# A minibinder for a Kazal-like protein from Linum

The target is a Kazal-like domain-containing protein from Linum.

Target sequence: MALGISLWVLHSKVEAGDICKGISKPDPESCPIYCLITDPVCGADGYTYWCGCVEAMCAETQVVRSGQC

Starting binder: DLLKERDKAFVKRLDAINKMIVDLVRENPGALTDEVQSNFDIFFDQMVNAKKKVKKPDEYLSESEMETILADAQKIIDLILQ

Computed backbone of the complex, before any changes:
Amino acid sequence: MALGISLWVLHSKVEAGDICKGISKPDPESCPIYCLITDPVCGADGYTYWCGCVEAMCAETQVVRSGQC
Amino acid sequence: DLLKERDKAFVKRLDAINKMIVDLVRENPGALTDEVQSNFDIFFDQMVNAKKKVKKPDEYLSESEMETILADAQKIIDLILQ
């Protein structure tokens, strides 16, 4: 499939850290994060961070995938 | 330093208010209107600024600032519960 050749974008970018690409580490004063809208991610520690990458970053945990564990 | 302890207690209260607002919305998701969201963004920015001041040794929260933040929080709660 021709889009499979652009696979580099999809194919080679499945790394744990890429899920939070473009998301800045939160100001330490913003932690802990209590969010109105959830955007769950699964941390390397096995916990689901319901407020997304910024919550996992507050906990200093790498995100291993989008979505809940 | 009595003023620093007052300010630390106030920002802990802000954390509790933040969680309460989030819990209220999660119990009633239909209340999450654009108006609630925009007012929450204002409150959140105020909370972060207050926390920064508390960490600085020569800065203190004014009573007017604290009253404004609490009033903004109450407005959000009123909007959710209306």

All structures here, and every gain or loss in binding, are computed rather than measured.

## Binder helices 1 and 2

With Lys19 to His in helix 1, predicted binding is weaker than for the starting design, which remains the incumbent. Neither has a reliable placement on the target, so no contact explains the difference.

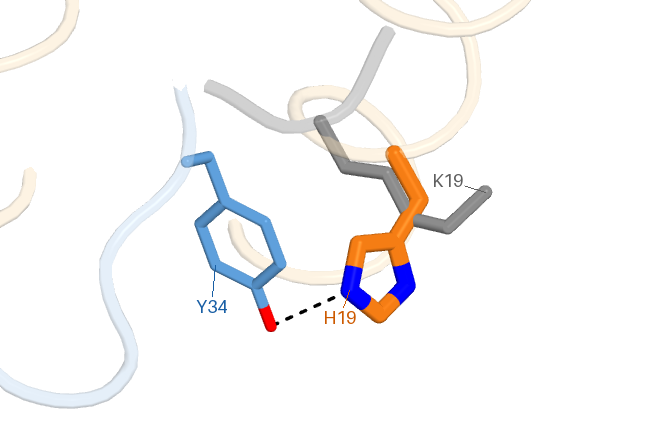
Binder Lys19 to His near target Tyr34, with the old side chain gray, the new orange and target residues blue. The close-ups each come from a single predicted structure, whose polar contacts are dashed; the discussion ignores those that don't recur across predictions.

The pair Val22 to Tyr, in helix 1, and Lys51 to Ala, in helix 2, is predicted to be affinity-reducing. One substitution adds an aromatic ring and the other removes a charge, but the candidate finds no settled position.

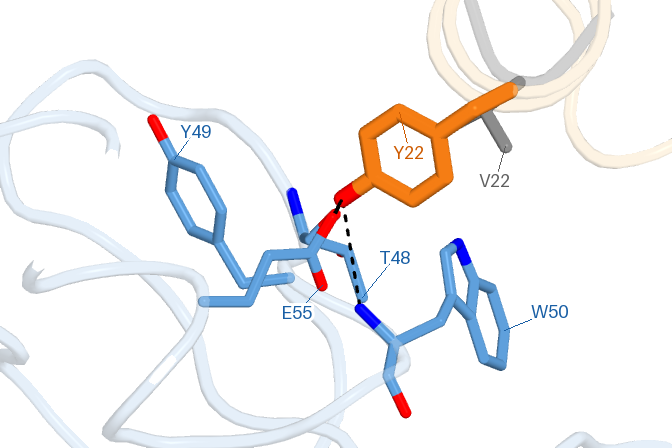
Binder Val22 to Tyr, overlaid near target Tyr49 and Trp50.

The computed effect of Asn18 to Tyr on binding is detrimental. With this larger side chain on helix 1, the docking is still uncertain.

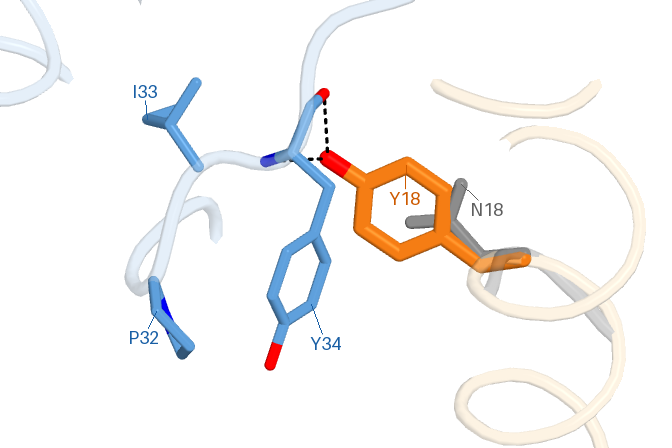
Binder Asn18 to Tyr, overlaid near target Pro32, Ile33 and Tyr34.

Following Arg26 to Lys, the binder is expected to hold the target less tightly. Lysine keeps the positive charge on helix 1 with fewer hydrogen-bond donors, though no dependable structure shows whether that matters.

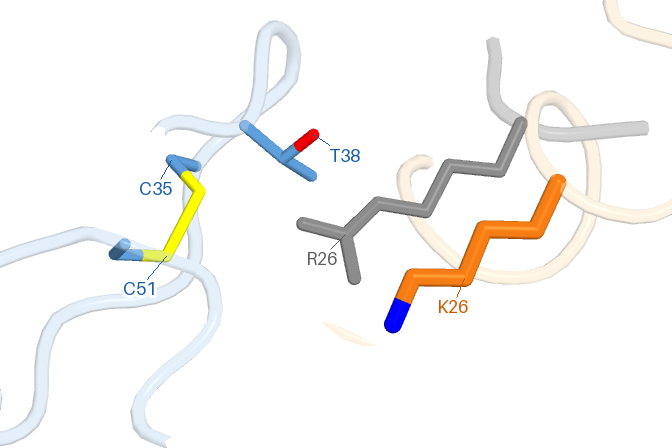
Binder Arg26 to Lys near target Cys35, Thr38 and Cys51.

After Lys19 to Leu with Phe40 to Ala, modelled affinity decreases. Helix 1 loses a charge and helix 2 a ring, and the complex remains undefined.

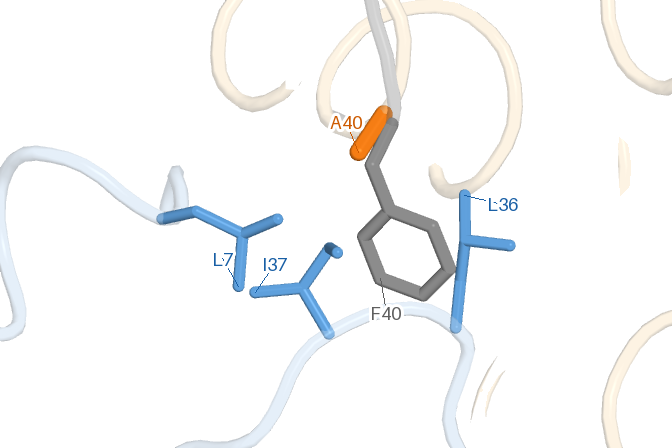
Binder Phe40 to Ala, overlaid near target Leu36 and Ile37.

With Lys51 to Phe in place, predicted binding is weaker than for the incumbent. Exchanging a flexible, charged side chain for a hydrophobic ring yields no convincing fit.

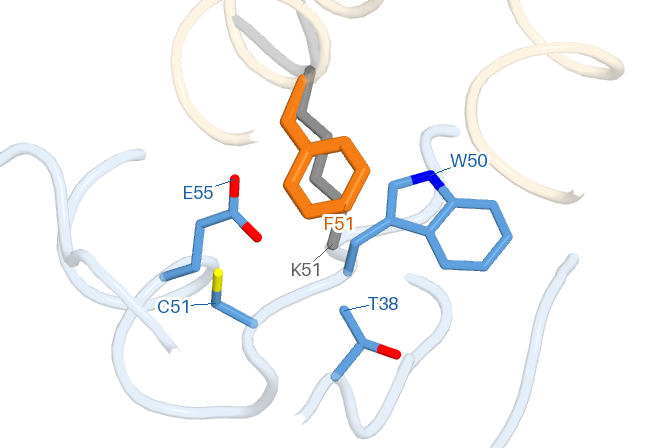
Binder Lys51 to Phe, overlaid near target Trp50 and Glu55.

Lys19 to Ala with Phe40 to Leu is computed to be affinity-reducing. Position 40 stays hydrophobic this time, but again there are no trustworthy contacts to compare.

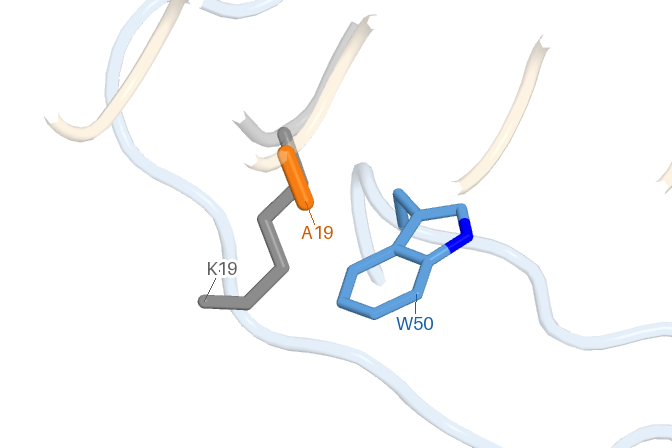
Binder Lys19 to Ala, overlaid near target Trp50.

## The binder's loop and helix 1

The predicted effect of Lys19 to Glu with Leu32 to Ile is unfavorable. The candidate reverses a charge on helix 1 and reshapes a side chain in the following loop, without settling onto the target. The starting design is still the incumbent.

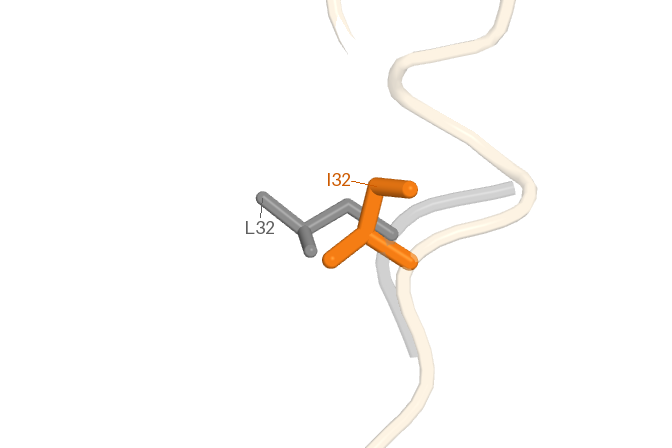
Binder Leu32 to Ile in overlay, with no target residue close enough to draw.

Following Asp15 to Glu with Leu32 to Tyr, the binder is expected to bind more tightly, and this candidate becomes the incumbent. A defined complex now appears. Binder Tyr32 lies against target Leu36 and Ile37, while Glu15 on helix 1 makes no lasting contact. A broad ring suits two aliphatic side chains, so tyrosine is the likelier contributor, although the pairing leaves that open.

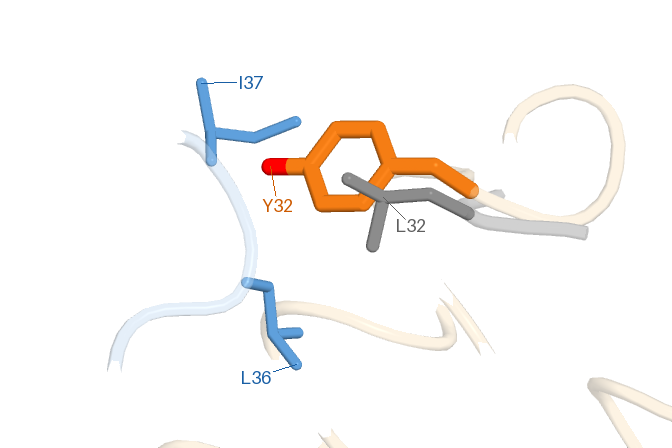
Binder Leu32 to Tyr beside target Leu36 and Ile37.

## Opposite target Asp27, Glu29 and Tyr34

After Lys52 to Asn, modelled affinity decreases sharply. In the incumbent, this helix 2 lysine rests against target Asp27 and Glu29 and forms a salt bridge with Asp27. With asparagine, the whole placement becomes unreliable, plausibly because a short, neutral amide offers the acidic patch neither reach nor complementary charge.

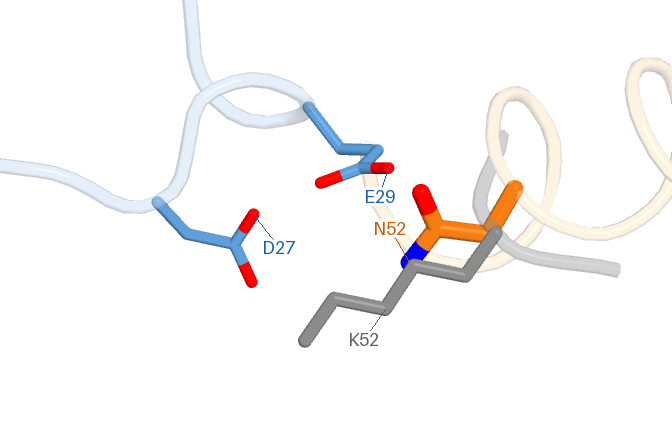
Binder Lys52 to Asn near target Asp27 and Glu29.

With Asn18 to Arg and Phe40 to Lys in place, predicted binding is far weaker. Binder Asn18 touches target Tyr34 in the incumbent, and Phe40 meets target Leu36. The candidate has no defined docking. Long, charged side chains probably suit this aromatic and aliphatic surface poorly, though either substitution could be responsible.

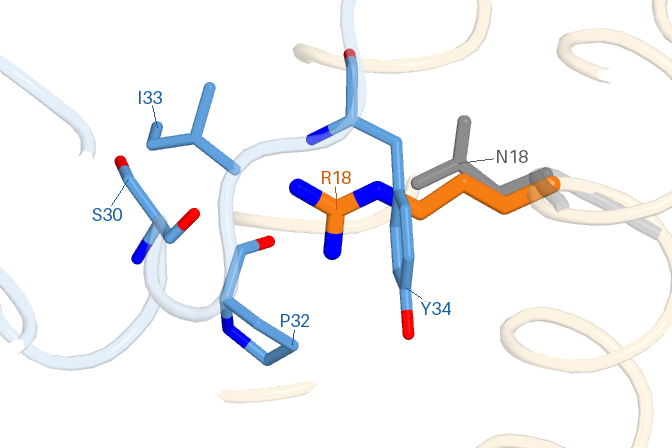
Binder Asn18 to Arg, overlaid near target Pro32, Ile33 and Tyr34.

Asn18 to Ala alone is predicted to be strongly affinity-enhancing, and it is carried forward. Alanine still touches target Tyr34, and binder Phe40, Phe44 and Met47 now join it around that ring. In exchange, binder Val22 leaves target Cys35 and Leu36, and binder Lys51 loses a hydrogen bond to the backbone of target Glu29.

The likely explanation is that removing the polar amide lets Tyr34 settle into a hydrophobic pocket between the helices. Alanine also favors helical structure more than asparagine does. A smaller side chain can thus improve the fit of its neighbors.

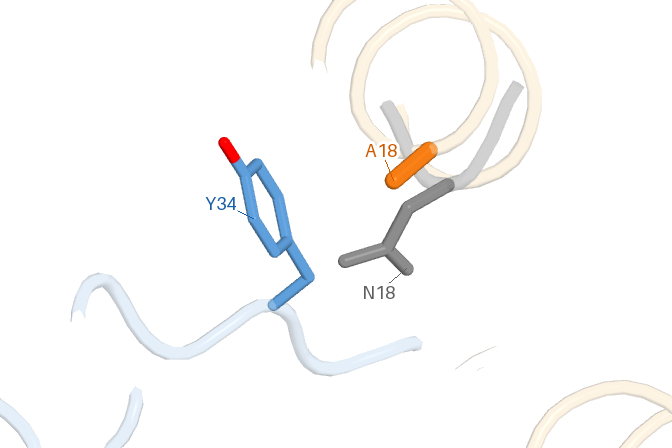
Binder Asn18 to Ala beside target Tyr34.

## Around target Tyr34 and Leu36

The computed effect of Gln37 to Tyr is detrimental, so the incumbent stands. Both side chains on helix 2 only graze target Leu36. The ring adds no substantial packing, and the contacts do not explain the decline.

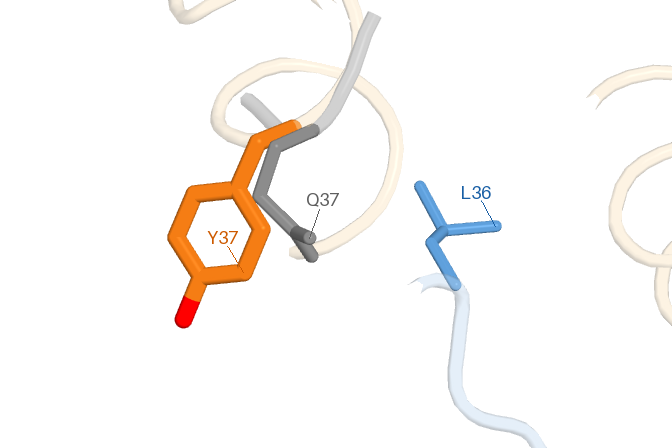
Binder Gln37 to Tyr near target Leu36.

Following Ala18 to Leu with Lys51 to Phe, the binder is expected to bind much less tightly. In the incumbent, Ala18 meets target Tyr34, while Lys51 lies along target Glu29 and hydrogen-bonds to the backbone of target Cys31. The candidate loses its reliable placement. Leucine may crowd Tyr34, and a phenylalanine side chain cannot donate that hydrogen bond, but their effects cannot be separated.

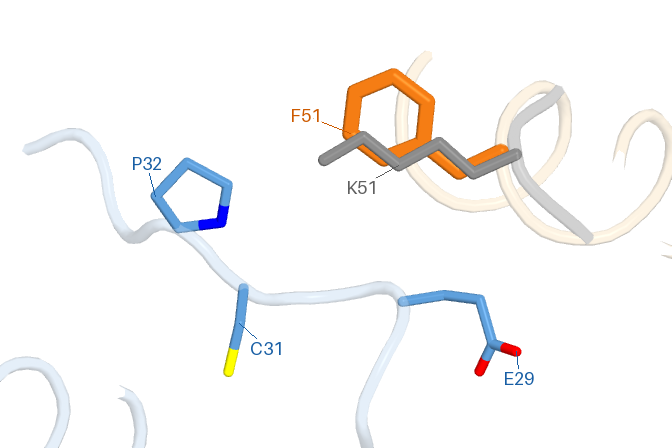
Binder Lys51 to Phe, overlaid near target Glu29, Cys31 and Pro32.

After Glu27 to Leu with Phe44 to Leu, modelled affinity increases, and both substitutions enter the incumbent. Binder position 27, on helix 1, has no persistent target contact in either form. On helix 2, Phe44 touches target Ser30 and Tyr34, whereas Leu44 keeps only Tyr34. Leucine may fit more comfortably beside that ring, or position 27 may act through the binder's own fold. The contacts alone do not account for the gain.

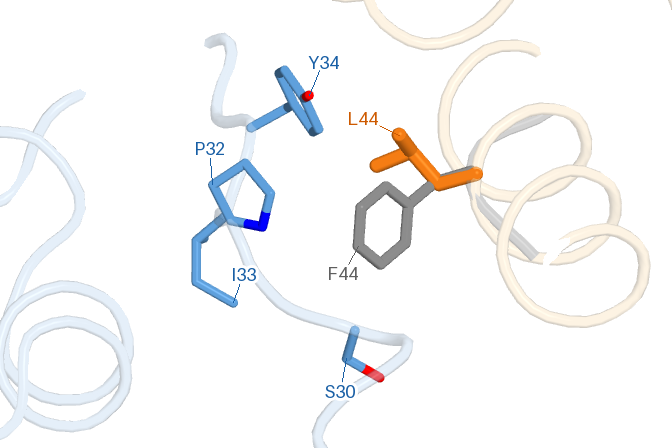
Binder Phe44 to Leu near target Ser30 and Tyr34.

## Along the target loop from Tyr34 to Ile37

With Tyr32 to Gly in place, predicted binding is weaker than for the incumbent. The tyrosine covers target Leu36 and Ile37, whereas glycine keeps no steady contact and may also loosen the binder's loop. This single substitution supports the earlier inference that the ring contributes.

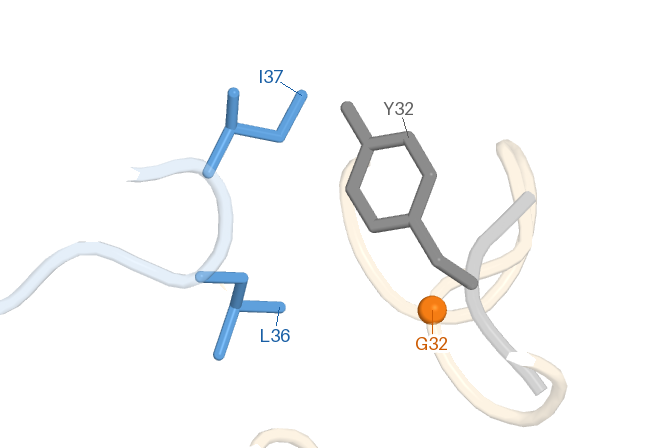
Binder Tyr32 to Gly near target Leu36 and Ile37.

Glu15 to Asp with Phe40 to His is computed to be strongly affinity-reducing. Binder Glu15 by now brushes target Pro32 and Tyr34, while Phe40 sits against both Tyr34 and Leu36. The candidate's docking is uncertain. A smaller, more polar ring at this hydrophobic site is the likelier cause, though the shortened acid may share responsibility.

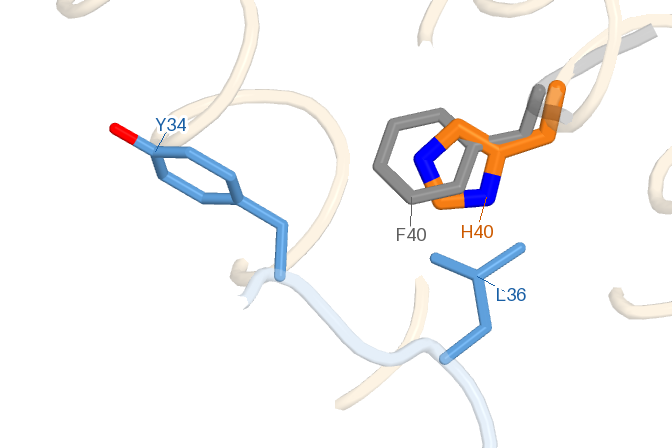
Binder Phe40 to His, overlaid near target Tyr34 and Leu36.

The predicted effect of Ile21 to Lys is unfavorable. Either residue on helix 1 makes only glancing contact with target Leu36, but in the candidate, binder Lys19 no longer rests on target Tyr34. Replacing a hydrophobic side chain with a charged one may shift the helix, so that the cost appears at a neighbor.

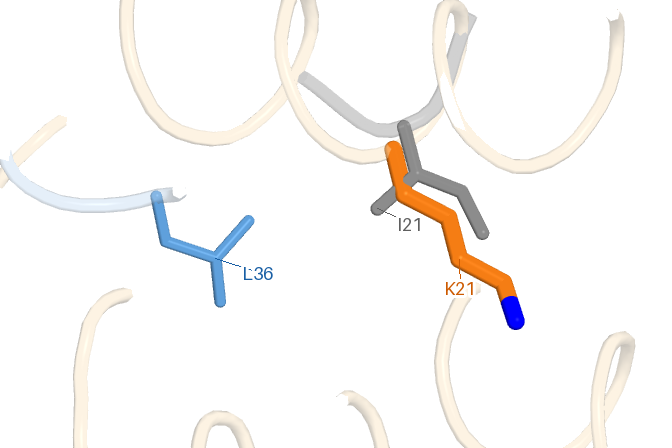
Binder Ile21 to Lys near target Leu36.

Following Ala18 to Val with Arg26 to Ala, the binder is expected to bind far less tightly. The incumbent has Ala18 against target Tyr34 and Arg26 hydrogen-bonded to the backbone of target Cys35, while the candidate has no dependable placement. Branched valine may crowd the pocket, and alanine lacks arginine's hydrogen-bond donors. Either could explain the loss.

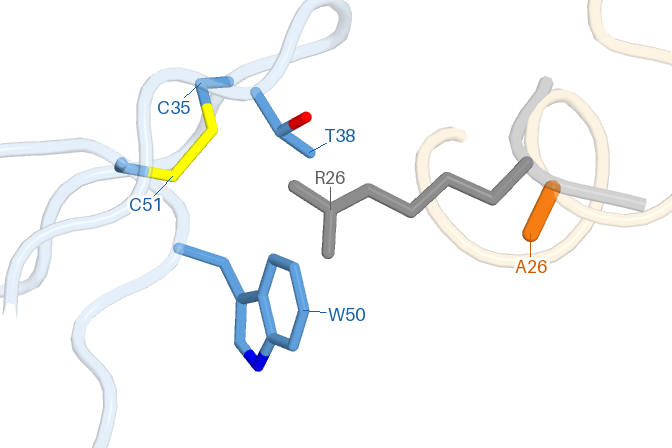
Binder Arg26 to Ala, overlaid near target Cys35, Thr38 and Cys51.

## The interface as a whole

The best design carries Asp15 to Glu, Asn18 to Ala, Glu27 to Leu, Leu32 to Tyr and Phe44 to Leu. It has a confidently modelled interface and is predicted to bind far better than the starting design.

Final binder: DLLKERDKAFVKRLEAIAKMIVDLVRLNPGAYTDEVQSNFDIFLDQMVNAKKKVKKPDEYLSESEMETILADAQKIIDLILQ

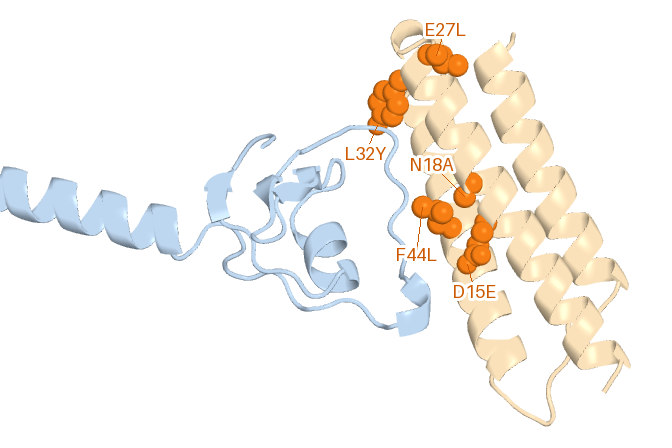
The final complex, with the target pale blue, the binder pale orange and side chains that differ from the start as orange spheres.

The predictions favor a largely hydrophobic pocket for target Tyr34, lined by binder Ala18, Lys19, Val22, Phe40, Leu44 and Met47. Position 18 does best small and nonpolar. Alanine clearly outperforms asparagine, and every candidate with something larger than alanine introduced there fares worse, although most carry a second substitution. Target Leu36 and Ile37 call for broad hydrophobic cover, supplied by binder Tyr32, with Val25 and Phe40 also meeting Leu36.

At the target's acidic patch, the models favor long, positively charged side chains. In the final complex, binder Val48, Lys51, Lys52 and Lys55 all lie against target Glu29, with Lys55 forming a salt bridge. Hydrogen-bond donors engage the target's backbone: binder Lys51 at Glu29 and Cys31, and binder Arg26 at Cys35.

The predictions argue against a short, neutral residue at binder position 52, glycine at 32, lysine at 21 and tyrosine at 37. Less directly, since the evidence comes mostly from paired substitutions, they discourage bulk at 18, polar or charged groups at 40, and removal of the donors at 26 and 51.